The target is a protein annotated as an Hsp90 activator, from the bacterium Acidomonas methanolica, and the sequence may cover only one domain. The site spans helices, strands and loops rich in aromatic and aliphatic side chains. The binder is a nanobody, numbered sequentially along its chain. Every structure and outcome here is computed, and none has been checked by experiment.

Target: MHERSATILIKAPHTVVWDALTSPSQIERYFFGTKLTTDWLIDSPMTFRGDYQGKTYEDRGTVLTFDPPTGLSYSYWSSFSGTEDLPATRLIIRYVLERFLHELNR

Starting nanobody: QVQLVESGGGLVQPGGSLRLSCAASGFIFFLALMNWYRQVPGQGLEWVTSIPMFRPPTYADSVKGRFTVSRDNPKSTVSLQMNSLKPEDTGVYYCMAESKFLGPSKHWGQGTQVTVSS

Each design makes one or two swaps in the reference, the best binder so far, which is initially the starting sequence.

In CDR2, the binder's Phe54 nestles among the target's Phe31, Tyr76, Ser78, Leu91 and Ile93. Would F54V change predicted binding? Yes, it becomes far weaker, and no reliable pose emerges. Valine is probably too short to fill this hydrophobic pocket.

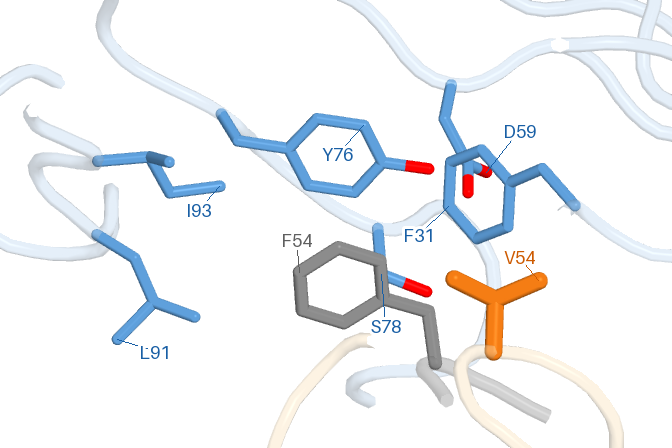
F54V overlaid on the reference pose near target Phe31, Tyr76 and Leu91, with the old side chain gray, the new orange and target residues blue. The close-ups each come from a single predicted structure, whose polar contacts are dashed; the text follows the consensus of the predictions, so the two can differ.

Leu102, in CDR3, rests against the target's Ile10 and Ala20. Does L102K hurt predicted binding? Yes, severely, and the binder cannot be placed with confidence. A charge likely sits poorly among these nonpolar neighbors.

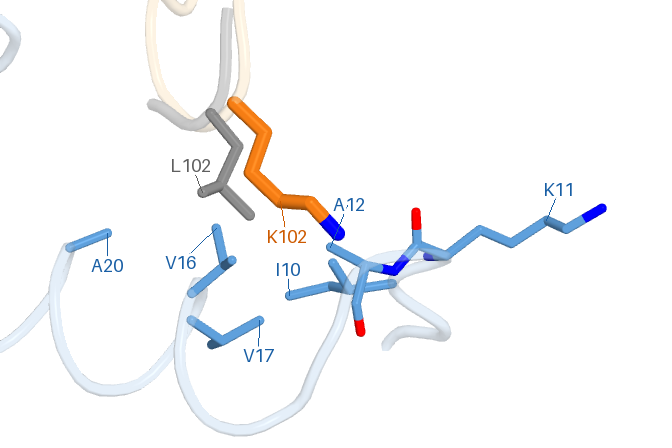
L102K overlaid on the reference pose near target Ile10 and Ala20.

In CDR1, Phe27 grazes the target's Ile8, while Leu31 lies against its Tyr30. Could F27I+L31F give a tighter predicted hold? Yes, and this design becomes the reference. Ile27 stays peripheral, but the new Phe31 reaches the target's Leu21, Tyr30, Phe31 and Tyr95, as the binder's Phe30 lets go of Tyr95. The ring plausibly fills space that leucine leaves empty.

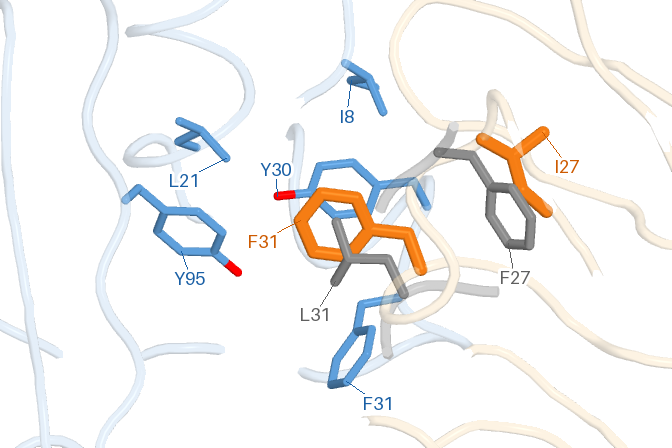
F27I+L31F with target Ile8, Leu21, Tyr30, Phe31 and Tyr95.

The binder's Ala32 only brushes the target's Phe32. Would A32V alter predicted binding? No, essentially not, so the reference stays. Valine makes the same glancing contact, apparently adding little.

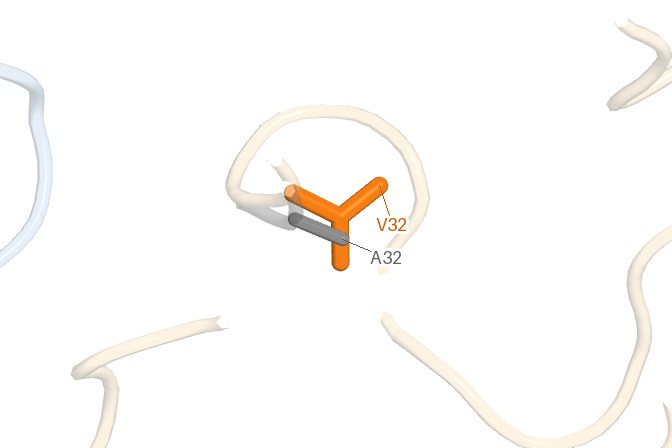
A32V, with no target residue close enough to draw.

Pro56, in CDR2, leans on the target's Tyr52 and Phe80 and hydrogen-bonds to Tyr52 through its backbone. Does changing it along with the lightly engaged Ala32, in A32G+P56T, hurt predicted binding? Yes, badly, leaving no dependable pose. Both swaps could loosen their loops, and either may be responsible.

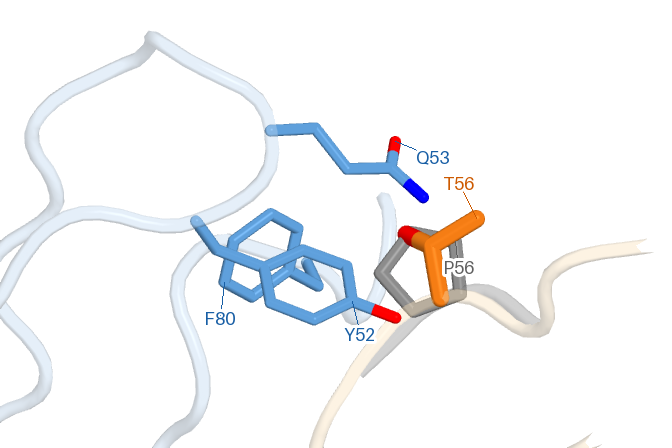
P56T overlaid on the reference pose near target Tyr52 and Phe80.

Met53, also in CDR2, contacts the target's Phe31. Could M53P tighten the predicted hold? Yes, and the swap is carried forward. Pro53 meets both Phe31 and Phe32 of the target, while the binder's Pro52 gives up Phe32. Proline's ring suits aromatic faces and may also steady the loop.

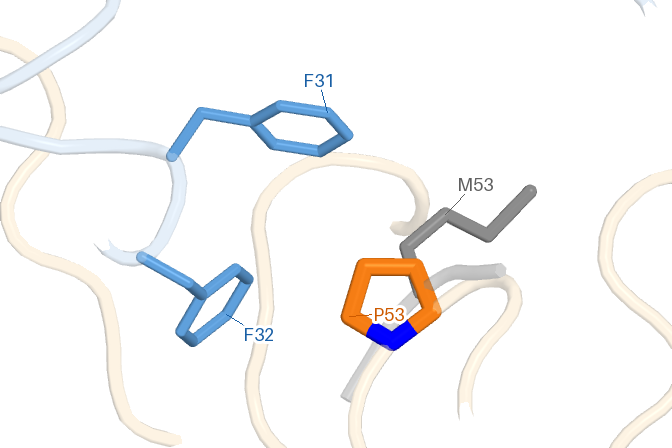
M53P with target Phe31 and Phe32.

The binder's Phe30 touches the target's Ile93, and its Phe101, in CDR3, covers Ala20, Leu21 and Tyr30. Would F30H+F101V change predicted binding? Yes, it is weaker. His30 hydrogen-bonds to the target's Tyr95 and the Val101 backbone to Arg29, but valine no longer reaches Ala20 or Leu21. Lost nonpolar contact may outweigh the new bonds, though the swaps cannot be separated.

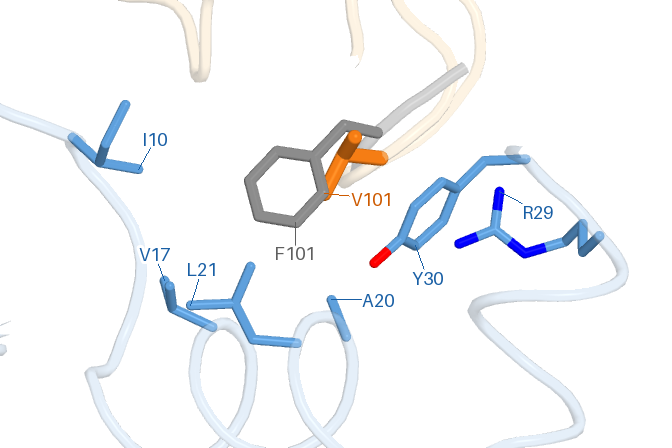
F101V with target Ala20, Leu21, Arg29 and Tyr30.

The binder's Leu33 sits against the target's Phe32, while Arg55 lies along Tyr52, Tyr57 and Phe80 and hydrogen-bonds to Tyr57. Does L33I+R55F hurt predicted binding? Yes, plainly. Ile33 keeps its contact, and Phe55 retains the aromatic neighbors and adds Phe32, but the hydrogen bond is gone. That loss is a possible cause, as is isoleucine's different shape.

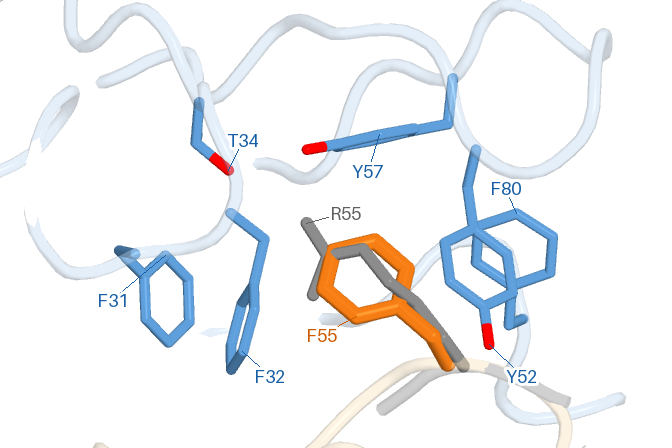
R55F with target Phe32, Tyr52, Tyr57 and Phe80.

The binder's Ile27 skims the target's Ile8. Could restoring phenylalanine with I27F tighten the predicted hold? No, it stays similar, and Ile27 is kept. The ring is just as peripheral, which suggests that L31F supplies the earlier gain.

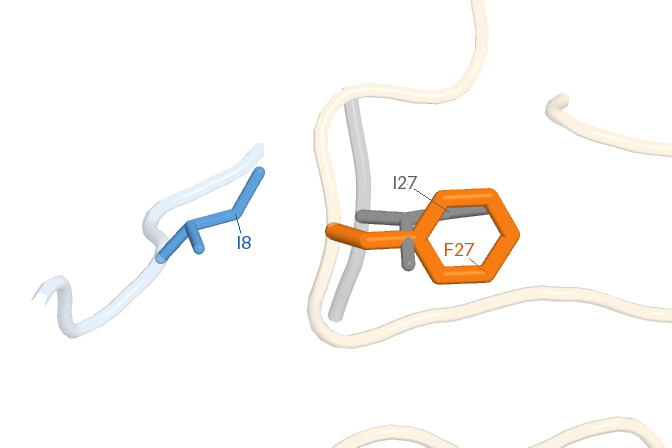
I27F with target Ile8.

The binder's Ile28 contacts the target's Ile8, and its Phe31 sits among Leu21, Tyr30, Phe31 and Tyr95. Would I28P+F31K change predicted binding? Yes, it is far weaker, with no trustworthy pose. Lysine would bring charge into a hydrophobic cluster, and proline could distort CDR1, so either may explain the drop.

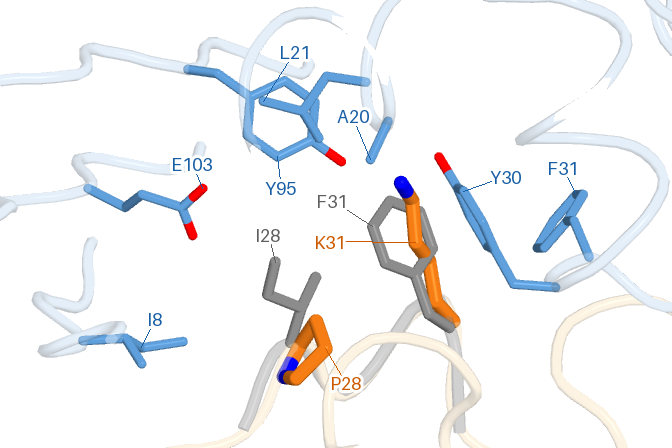
I28P+F31K overlaid on the reference pose near target Ile8, Leu21, Tyr30 and Tyr95.

The binder's Phe101 rests on the helical target residues Ala20, Leu21 and Tyr30. Does adding a hydroxyl with F101Y hurt predicted binding? Yes, greatly. Tyrosine keeps those contacts and even hydrogen-bonds to the backbone of the target's Val17, so the contacts alone do not explain it. Burying the hydroxyl may cost more than the bond repays.

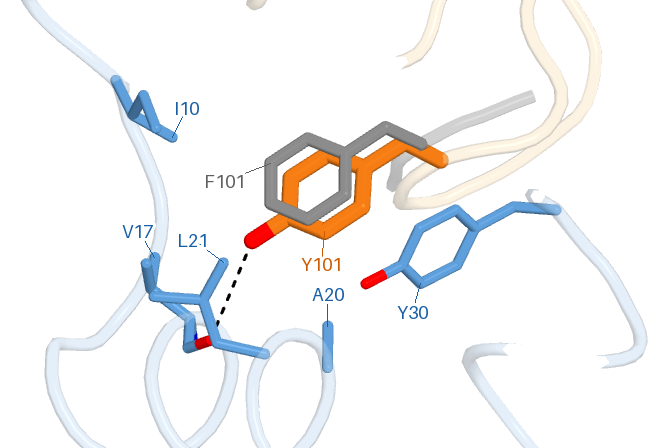
F101Y with target Val17, Ala20, Leu21 and Tyr30.

The binder's Arg55 bonds to the target's Tyr57 beside Tyr52 and Phe80, while Pro57 grazes Tyr52 and Gln53. Could R55W+P57I tighten the predicted hold? No, it is much looser, and the pose shifts. Trp55 gains the target's Phe31 and Phe32 but loses Phe80 and the hydrogen bond, Ile57 finds no stable partner, and Phe54 loses its backbone bond to Ser78. Added bulk or the missing proline may unsettle CDR2.

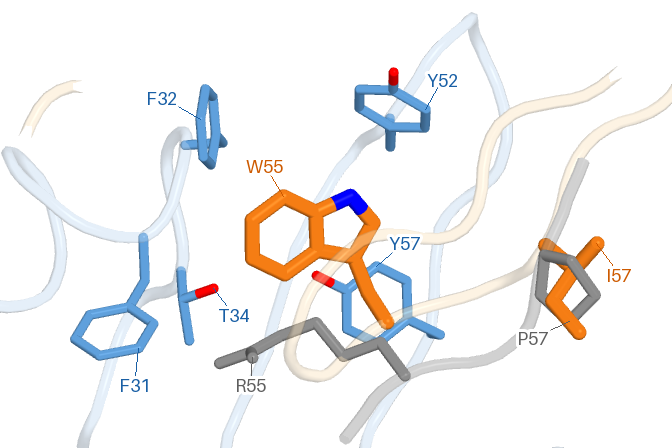
R55W+P57I, with the old binder overlaid on the new pose, near target Phe32, Tyr52 and Tyr57.

The binder's Phe30 meets the target's Ile93, and Pro52 meets its Tyr52. Would F30L+P52K change predicted binding? Yes, it is stronger, and both swaps enter the reference. Leu30 keeps Ile93, Lys52 spans the target's Phe32 and Tyr52, and Arg55 gains a hydrogen bond to Ser78. Lysine's long chain may suit the aromatic rings, although neither swap can be credited alone.

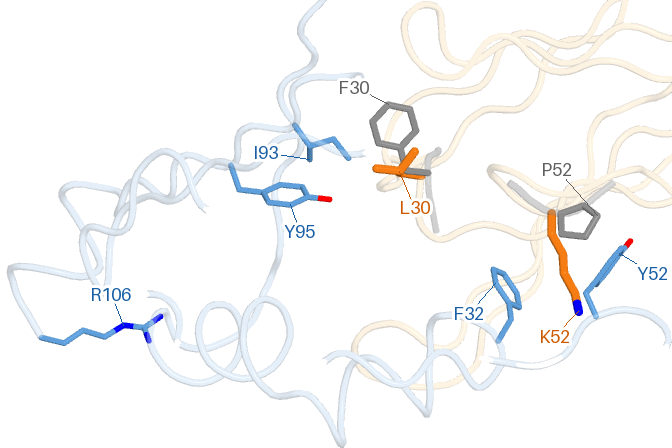
F30L+P52K with target Phe32, Tyr52 and Ile93.

In this reference, Phe101 still covers the target's Ala20, Leu21 and Tyr30. Does F101T hurt predicted binding? Yes, heavily. Threonine keeps only Tyr30, and Arg55 loses its bond to the target's Ser78. A small polar side chain probably leaves the helical patch uncovered.

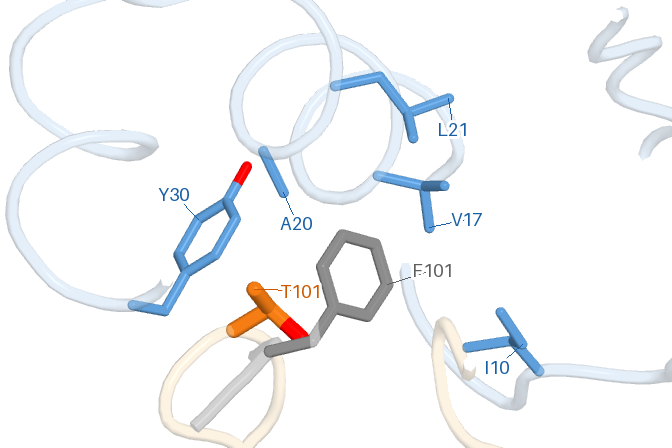
F101T with target Ala20, Leu21 and Tyr30.

Could F101Y, replacing the ring on that same patch, tighten the predicted hold now that positions 30 and 52 have changed? No, it is again far looser. Tyr101 keeps the ring contacts and bonds to the target's Val17 backbone, while Arg55 releases Ser78. The repeat supports the idea that a hydroxyl is unwelcome here.

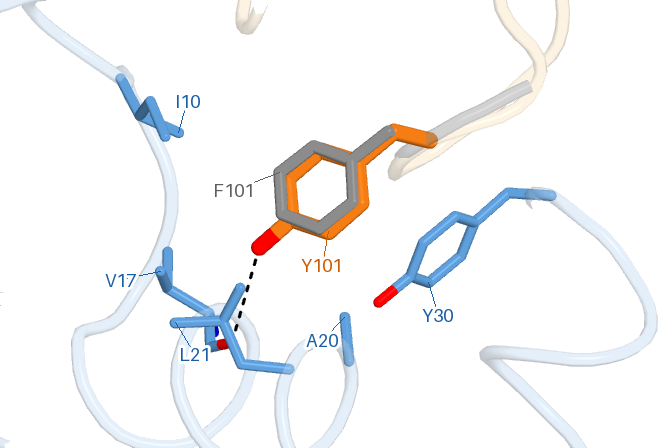
F101Y with target Val17, Ala20, Leu21 and Tyr30.

Beside Phe101 and its patch, the binder's Leu102 now only lightly touches the target's Ile10, Ala12, Val16, Val17, Ala20 and Arg29. Would F101Y+L102I change predicted binding? Yes, it is much weaker. Tyr101 trades Ala20 and Leu21 for Ile10, and Ile102 makes no lasting contact. Tyrosine alone causes a large drop, so isoleucine's own effect is unclear.

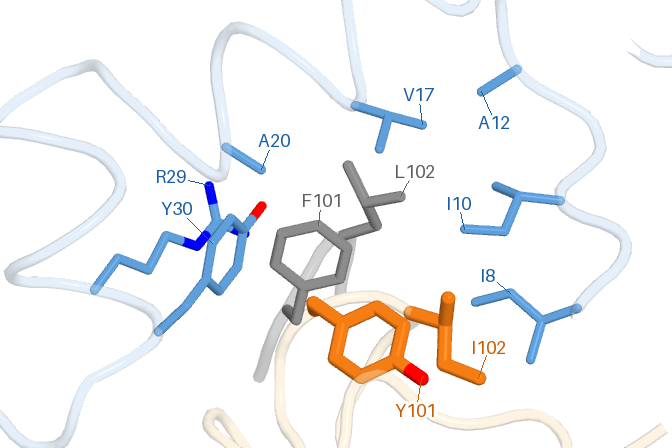
F101Y+L102I with target Ile10, Ala20 and Tyr30.

Does F101W, enlarging the ring that lies on the target's Ala20, Leu21 and Tyr30, hurt predicted binding? No, it is essentially unchanged, and Phe101 stays. Tryptophan keeps those contacts and adds Val17. There is evidently room for a larger ring, which points to tyrosine's hydroxyl, more than its size, as the difficulty.

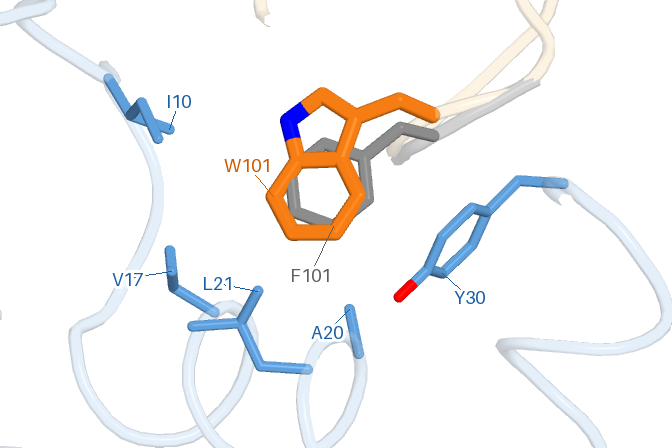
F101W with target Val17, Ala20, Leu21 and Tyr30.

The binder's Pro53 lies against the target's Phe31 and Phe32, and Phe54 occupies the pocket of Phe31, Tyr76, Ser78 and Leu91. Could P53S+F54S tighten the predicted hold? No, it loosens. Ser53 keeps only Phe31, Ser54 exchanges the pocket contacts for a hydrogen bond to Tyr76, and Arg55 loses a salt bridge with the target's Asp59. Reduced hydrophobic contact is a likely cause, though the share of each swap is unknown.

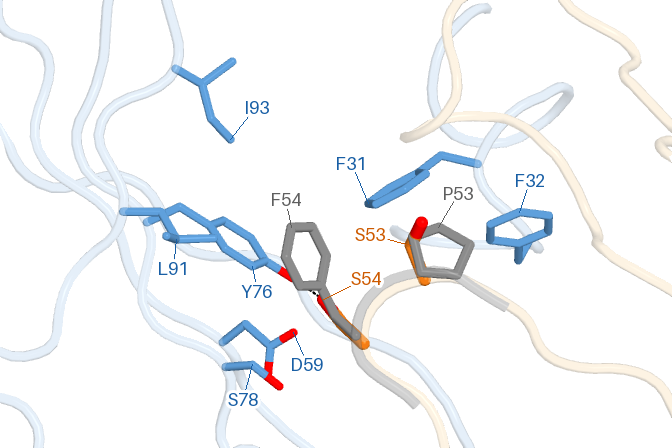
P53S+F54S with target Phe31, Phe32, Tyr76 and Leu91.

The binder's Pro57 brushes the target's Tyr52 and Gln53, and Leu102 makes light contact around Ile10 and Ala20. Would P57K+L102G change predicted binding? Yes, it is far weaker. Neither new residue holds on to the target, and CDR1 rearranges its contacts, letting go of Ile8 and Ile93. The old residues may help shape their loops, but their faint contacts do not explain so large a loss.

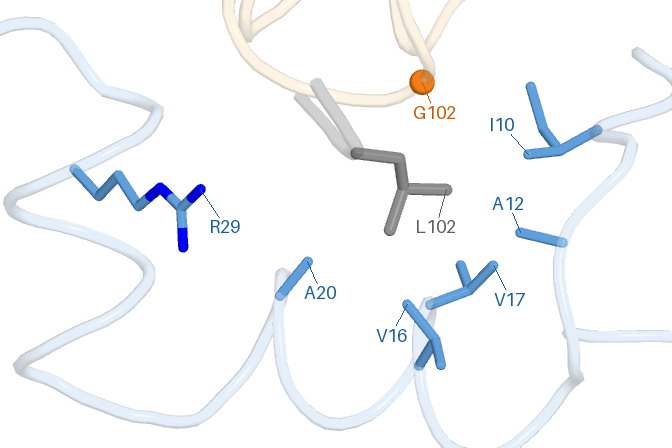
L102G with target Ile10, Val17, Ala20 and Arg29.

The best design overall carries F27I+F30L+L31F+P52K+M53P. It has a confidently modelled interface and is predicted to bind far better than the start.

Final nanobody: QVQLVESGGGLVQPGGSLRLSCAASGIIFLFALMNWYRQVPGQGLEWVTSIKPFRPPTYADSVKGRFTVSRDNPKSTVSLQMNSLKPEDTGVYYCMAESKFLGPSKHWGQGTQVTVSS

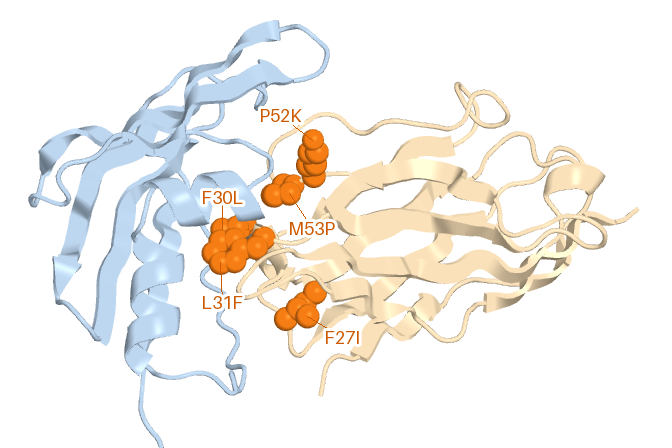
The final complex, with the target pale blue, the binder pale orange and side chains that differ from the start as orange spheres.

The predictions favor aromatic rings at three binder positions. Phe54 fills the pocket by the target's Tyr76 and Leu91, Phe31 joins the cluster around its Tyr30 and Tyr95, and phenylalanine or tryptophan at 101 covers its Ala20 and Leu21. Proline is favored over methionine at 53, against the target's Phe31 and Phe32, and Leu30 and Lys52 are favored as a pair. Arg55, which combines aromatic contact with bonds to the target's Tyr57, Ser78 and Asp59, looks worth keeping, as do Pro56 and Pro57, though these change only in paired swaps. Positions 27 and 32 tolerate the hydrophobic alternatives tried singly.

The predictions argue against valine at 54, tyrosine or threonine at 101 and lysine at 102, and less directly against lysine at 31. On this target, they favor keeping the hydrophobic patches covered over trading that cover for a new hydrogen bond.